# Fitting a helical minibinder to a peptidase-family protein

This site mixes aliphatic side chains with amides, hydroxyls and charges. A binder must cover the greasy parts without stripping water from polar groups that it cannot then satisfy. The target is a peptidase S24/S26A/S26B/S26C domain-containing protein, and the binder has 63 residues in three helices. All structures and binding outcomes here are computed, not measured.

Target sequence: MSDFAERLQLAIKQAGSNPSKVAEAVNVTAQATQKWKKGQISVDTLTNVIKEIGVDANWLLLGEQANQNQVNNQHGYIGGSVSQSVVNNYASQLTGDDDWLTIINNDMFPAFAIGDCVRIDAKKEAQAGNYVYVDCEGKKMLRKYRPKGFDEHGTPYTHLVAENDDYPVIDSRHQAFTVLGVAVEHKRKLV

Starting binder: SEFMIKVLQTAAQHVEPGDRAIAERLIRKAEEARSAREQNYYLAQAIEFLVEVGKEMARRRRQ

The predicted pose of the binder on its target:
Amino acid sequence: MSDFAERLQLAIKQAGSNPSKVAEAVNVTAQATQKWKKGQISVDTLTNVIKEIGVDANWLLLGEQANQNQVNNQHGYIGGSVSQSVVNNYASQLTGDDDWLTIINNDMFPAFAIGDCVRIDAKKEAQAGNYVYVDCEGKKMLRKYRPKGFDEHGTPYTHLVAENDDYPVIDSRHQAFTVLGVAVEHKRKLV
Amino acid sequence: SEFMIKVLQTAAQHVEPGDRAIAERLIRKAEEARSAREQNYYLAQAIEFLVEVGKEMARRRRQ
């Protein structure tokens, strides 16, 4: 795994953002972002950046080893309003580098561990049981796709379910989302 | 801040006991700090320490 500075840049990219947008969102100058590339970031700014982009702070600080014992991953999800911000974290993979998403949160644990890579096929139609990359209210995430049938008006509806039970089900009747693609390959480095 | 303290406490549970004791001492100093400036100083030290611990843990796995 890369160092802290590289993980910070990856997390910003995966949140569907860039350093300048994040800087604006947390009320710092765009020039401050050059220091972030060197791992130089104040505690207050880092706090706000983590909250803004919803990255798993344990992974950000420790890297992939944050998953080794799994003893405290649940506490990392419980930290205040982190659950809503964690929902936001997968946006950048389809916009620039390749079709591969790097998992940086535990919302899909245990099916997907932090550090795993998942290839997204934007042309494939989602089917029940697929893992899908979605945009929900400007926030991008990987979820299990579960069509649930029809409501009382005959309108079809779908649940998006995280593999981690600590995350709420997203119901299409209550929250709009767009399927951006289907997960078709899963790669995990074992050593 | 209280958010970062909880984050660091959780991260400390992922490291070996000796390293954990050091991180927890730094975090406790941040909790007991009498000003935001002092608190941020100890939080920064804890962050830097845990980042270095993470590098060492990754290096051991590659060996």

Each design edits the running best, initially the starting binder, and is compared with it. Edits carry forward only where stated.

## Helix 2 and the edge of helix 1

Binder Arg25, in helix 2, has no steady target contact. Would you expect p.Arg25Met to destabilise the complex?

Prediction: No, stability likely stays the same. The pose shifts, but methionine finds no steady partner either, so the charge seems to matter little at this stage.

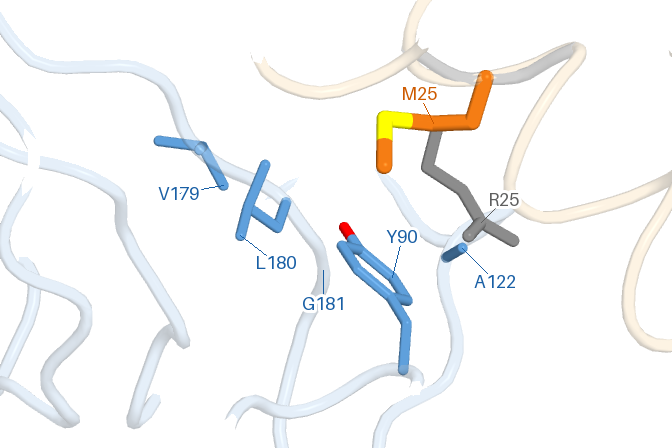
Binder p.Arg25Met near target Tyr90, Val179 and Leu180, with the old side chain gray, the new one orange and target residues blue. These views use one predicted model apiece and draw its polar contacts as dashes; some don't hold up in repeat predictions, and the text doesn't count them.

Binder Thr10, in helix 1, rests against target His75. Is binding lost with p.Thr10Asn?

Prediction: No, it improves, and this design becomes the running best. In a shifted pose, the asparagine grazes target Asn58. An amide may suit that polar neighbour, though so light a contact hardly explains the gain.

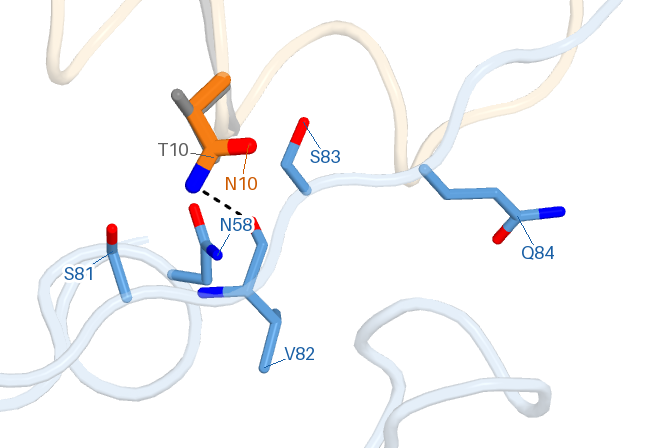
Binder p.Thr10Asn with target Asn58, Ser81 and Gln84.

## The contact faces of helices 1 and 3

In helix 1, binder Phe3 lies against target Thr47, Ile50 and Lys51, while binder Asn10 brushes target Asn58. Does p.Phe3Gln/p.Asn10Val increase binding, decrease it or leave it unchanged?

Prediction: Greatly decreased, with no reliable placement of the binder. Losing the aromatic ring and losing the amide could both contribute, and this design cannot separate them.

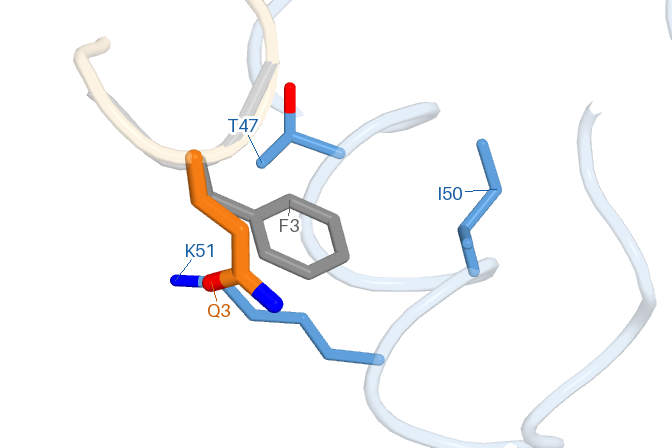
Binder p.Phe3Gln with target Thr47, Ile50 and Lys51.

In helix 3, binder Ile47 contacts target Leu46, and binder Arg61 lightly touches target Glu64 and Gln65. With p.Ile47Ser/p.Arg61Lys, would the complex be more or less stable?

Prediction: Less stable. The binder shifts: its Ser47 only skims target Leu61, its Lys61 meets target Gln65, and its Ala44 picks up target Val43. Serine probably covers the hydrophobic surface poorly, although neither edit is isolated.

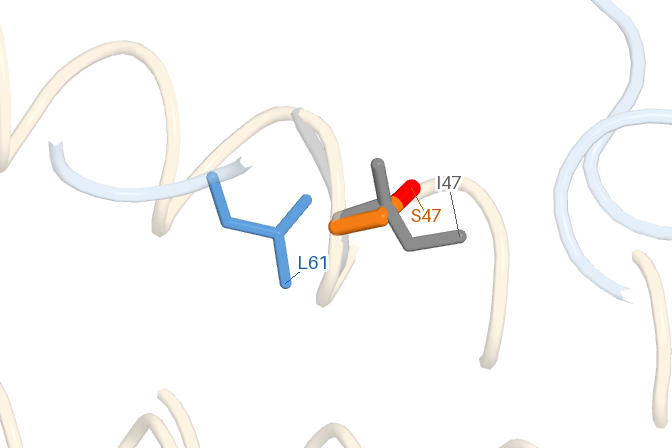
Binder p.Ile47Ser with target Leu61.

Binder Phe3 covers target Thr47, Ile50 and Lys51. Further along helix 1, binder His14 hydrogen-bonds to target Asn58 and also contacts target Leu62 and Asn67. Would you expect p.Phe3Gln/p.His14Leu to destabilise the complex?

Prediction: Yes, it is likely destabilised. The pose shifts, moving the glutamine to target Ile78. The leucine touches target Asn58, Leu62, Ala66, Asn69 and Gln70, with a backbone hydrogen bond involving Asn69. These contacts apparently fail to replace the lost ring packing, the histidine's hydrogen bond, or both.

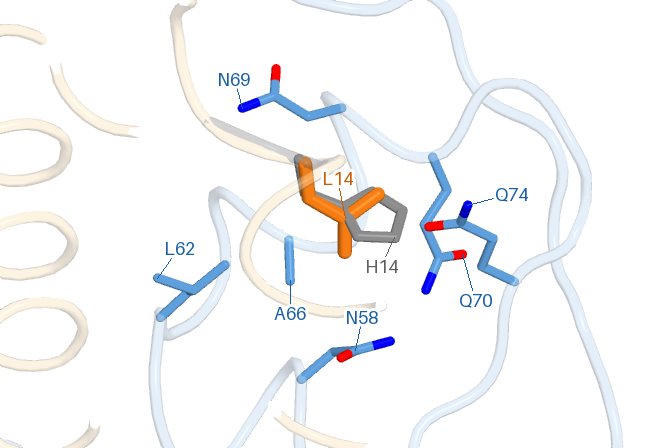
Binder p.His14Leu with target Asn58, Leu62, Ala66, Asn69 and Gln70.

Binder Glu24, in helix 2, has no steady partner on the target, whereas binder Ile47 sits against target Leu46. Is binding lost with p.Glu24Val/p.Ile47Trp?

Prediction: Yes, it declines sharply, and no dependable pose emerges. The bulky indole may not fit, but replacing glutamate with valine, a poorer helix former, could also hurt.

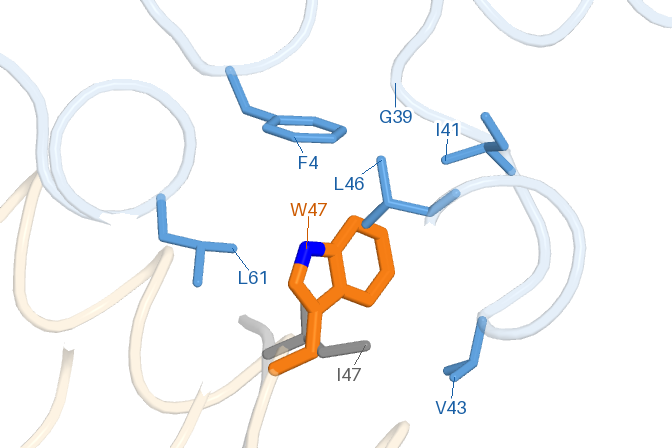
Binder p.Ile47Trp with target Phe4, Val43, Leu46 and Leu61.

Now p.Ile47Leu alone changes the binder residue facing target Leu46. Classify its effect on binding as increased, decreased or unchanged.

Prediction: Greatly decreased, leaving the binder's placement uncertain. Leucine matches isoleucine in size and greasiness but branches one carbon further out. Together with the serine and tryptophan designs, this suggests that the position depends on shape as well as hydrophobicity.

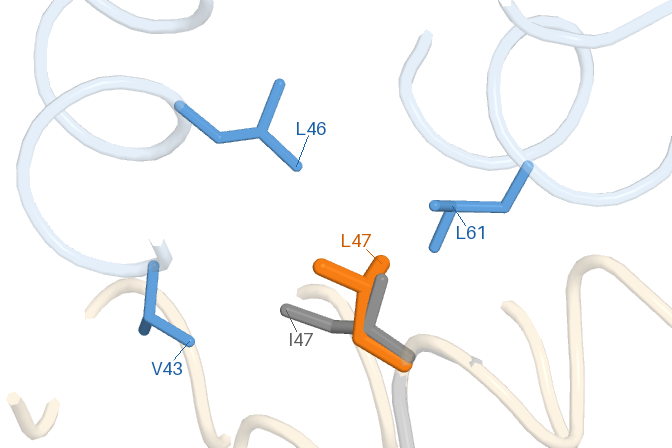
Binder p.Ile47Leu with target Val43, Leu46 and Leu61.

If p.Phe3Asn replaced the binder's ring against target Thr47, Ile50 and Lys51, would the complex be more or less stable?

Prediction: Less stable. In a shifted pose, asparagine just reaches target Thr47 and Lys51 and loses Ile50. This single edit suggests that a broad nonpolar face serves better here than an amide, consistent with both glutamine designs.

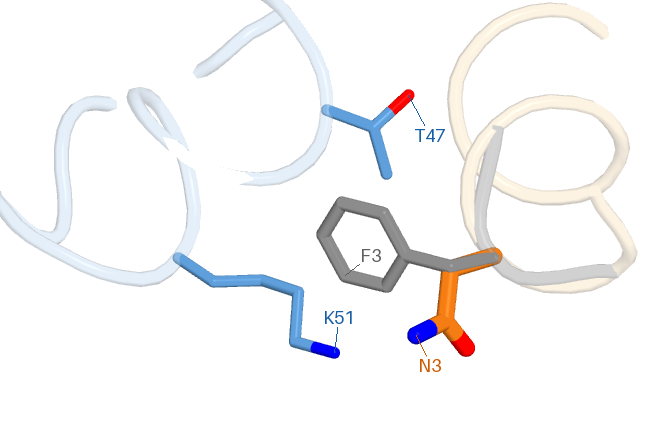
Binder p.Phe3Asn with target Thr47 and Lys51.

Binder Leu43, in helix 3, leans on target Val43. Would you expect p.Leu43Val to destabilise the complex?

Prediction: Yes, it is likely destabilised. The new valine still meets target Val43, but in a different pose. The contacts do not explain the loss; shorter reach or lower helix propensity might.

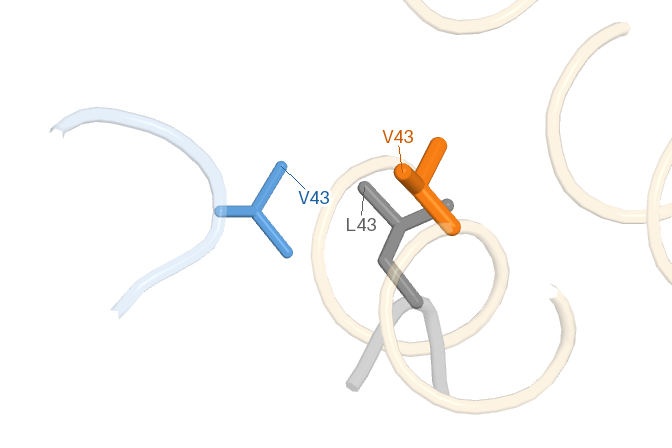
Binder p.Leu43Val with target Val43.

Binder Val51, midway along helix 3, nestles against target Phe4 and Leu61. Is binding lost with p.Val51Tyr?

Prediction: Yes, it falls steeply, and the binder has no convincing pose. A spot that suits valine probably lacks room for a phenol ring and may offer its hydroxyl no partner.

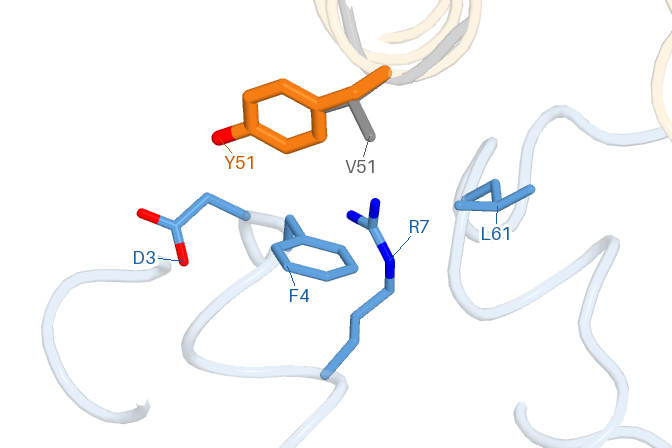
Binder p.Val51Tyr with target Asp3, Phe4, Arg7 and Leu61.

## Helix 1 and the far end of helix 3

Binder Ala11, in helix 1, makes a backbone hydrogen bond with target Asn58. Does p.Ala11Val increase binding, decrease it or leave it unchanged?

Prediction: Increased, making this design the running best. The binder adopts a different pose, with valine against target Ala57, Asn58, Leu61 and Leu62. Its additional methyl groups plausibly fill nonpolar space that alanine leaves open.

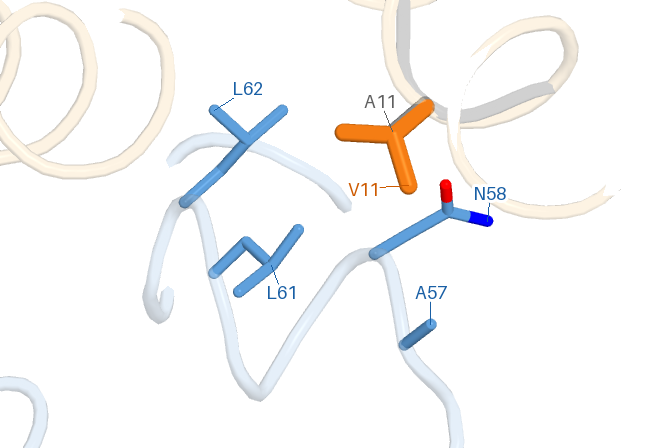
Binder p.Ala11Val with target Ala57, Asn58, Leu61 and Leu62.

Binder Lys6, also in helix 1, makes no lasting target contact. With p.Lys6Arg, would the complex be more or less stable?

Prediction: About equally stable. Although the pose differs, arginine keeps the positive charge and likewise has no steady partner, which probably accounts for the indifference.

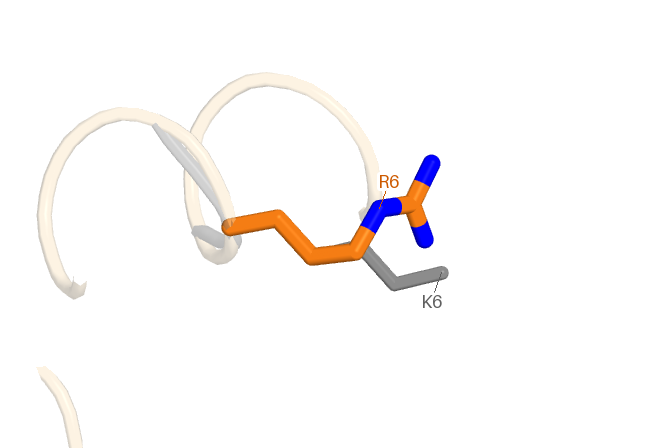
Binder p.Lys6Arg, with no target residue close enough to draw.

In the running best, binder Arg61 lies against target Gln65 and hydrogen-bonds to it. Would you expect p.Arg61Ala to destabilise the complex?

Prediction: No, it is likely stabilised, and this design becomes the running best. Alanine still touches target Gln65, while the pose shifts and binder His14 loses target Gln70. The contacts do not explain the gain. Perhaps the hydrogen bond does not repay the cost of immobilising a long, charged side chain.

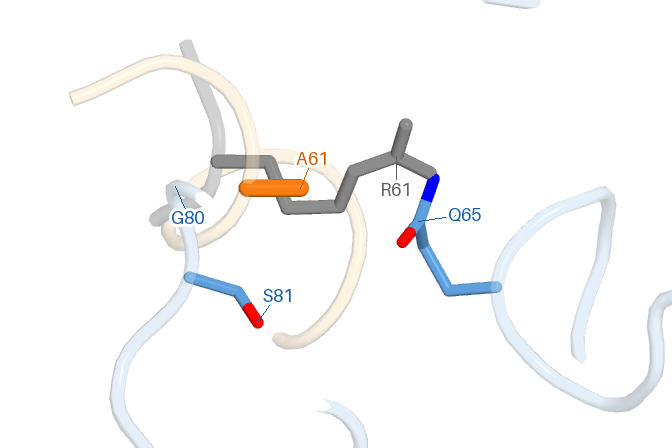
Binder p.Arg61Ala with target Gln65, Gly80 and Ser81.

Both in loops, binder Ser1 grazes target Thr47 and binder Glu16 has no steady contact. Is binding lost with p.Ser1Thr/p.Glu16Asn?

Prediction: Yes, it declines. In a shifted pose, the threonine brushes target Asp44 and Thr47, and the asparagine remains unengaged. These contacts offer no clear cause, and neither edit can be singled out.

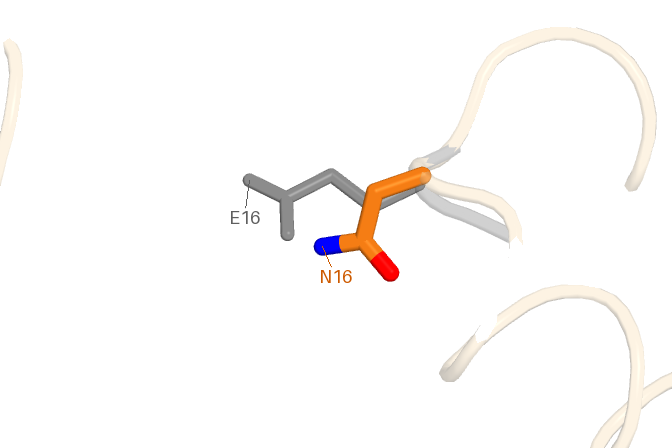
Binder p.Glu16Asn, with no target residue close enough to draw.

## Along helix 3

Binder Tyr41 has no steady target contact, and binder Leu43 rests on target Val43. Classify the effect of p.Tyr41Phe/p.Leu43Lys on binding as increased, decreased or unchanged.

Prediction: Increased, and both edits enter the running best. The phenylalanine settles against target Tyr90, Ala91 and Leu94, while the lysine keeps target Val43. The pose shifts and helix 2 engages: binder Ile22 meets target Gly115, binder Arg25 hydrogen-bonds to that glycine's backbone, and binder Leu26 reaches target Thr102. Binder Asn40 loses target Val43.

Removing the hydroxyl may ease burial of the ring, and lysine's long hydrocarbon stem may substitute for leucine where valine falls short. Neither edit is tested alone, so the credit belongs to the pair.

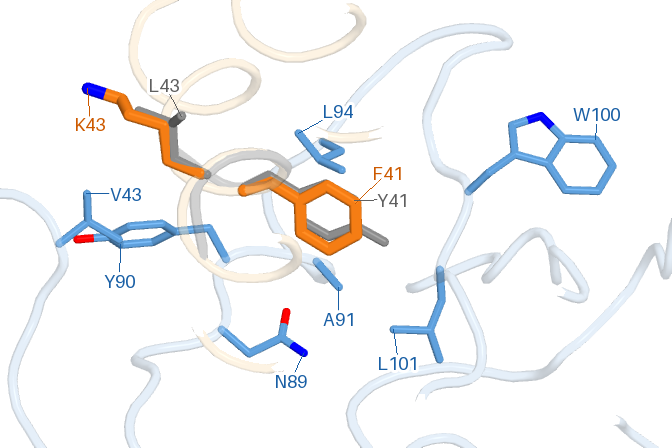
Binder p.Tyr41Phe/p.Leu43Lys with target Val43, Tyr90, Ala91 and Leu94.

Binder Phe49 now contacts target Ile104. If p.Phe49Trp went in, would the complex be more or less stable?

Prediction: About equally stable, so the running best stands. Tryptophan holds no steady contact, and in the shifted pose binder Ile22 loses target Gly115 while binder Ala44 and Glu48 lose target Val87. The unchanged outcome is unexplained, though these contacts may contribute little.

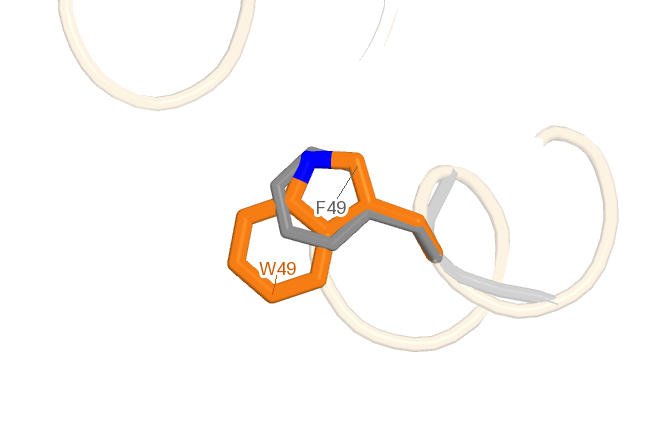
Binder p.Phe49Trp, with no target residue close enough to draw.

## What this target wants

The best design overall carries p.Thr10Asn/p.Ala11Val/p.Tyr41Phe/p.Leu43Lys/p.Arg61Ala. It is predicted to bind far better than the starting binder, through a confidently modelled interface.

Final binder: SEFMIKVLQNVAQHVEPGDRAIAERLIRKAEEARSAREQNFYKAQAIEFLVEVGKEMARRARQ

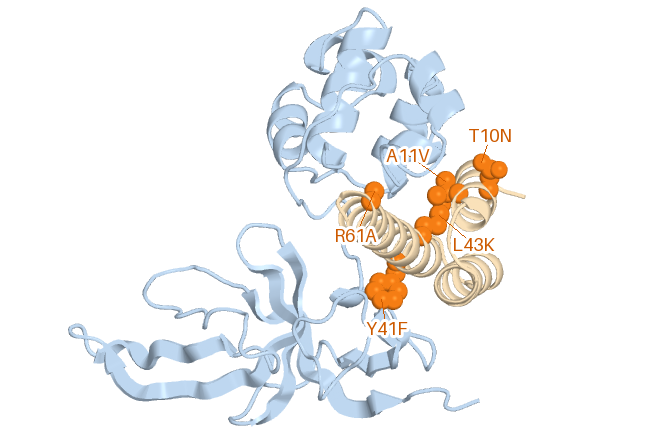
The final complex, with the target pale blue, the binder pale orange and side chains that differ from the start as orange spheres.

The predictions favor well-fitted nonpolar side chains on binder helices 1 and 3. These are an aromatic ring at position 3 over target Thr47, Ile50 and Lys51; valine at 11 against target Ala57, Leu61 and Leu62; isoleucine at 47 against target Val43 and Leu46; and compact valine at 51 against target Phe4 and Leu61.

Beside this core, they favor binder Asn10 and retain binder His14, both hydrogen-bonded to target Asn58 in the final model. They also favor alanine over arginine at binder position 61 and, as a pair, binder Phe41 against target Tyr90, Ala91 and Leu94 with binder Lys43 over target Val43.

On the binder, the predictions argue against amides at position 3, valine at 43, tyrosine at 51 and replacing Ile47, even with leucine.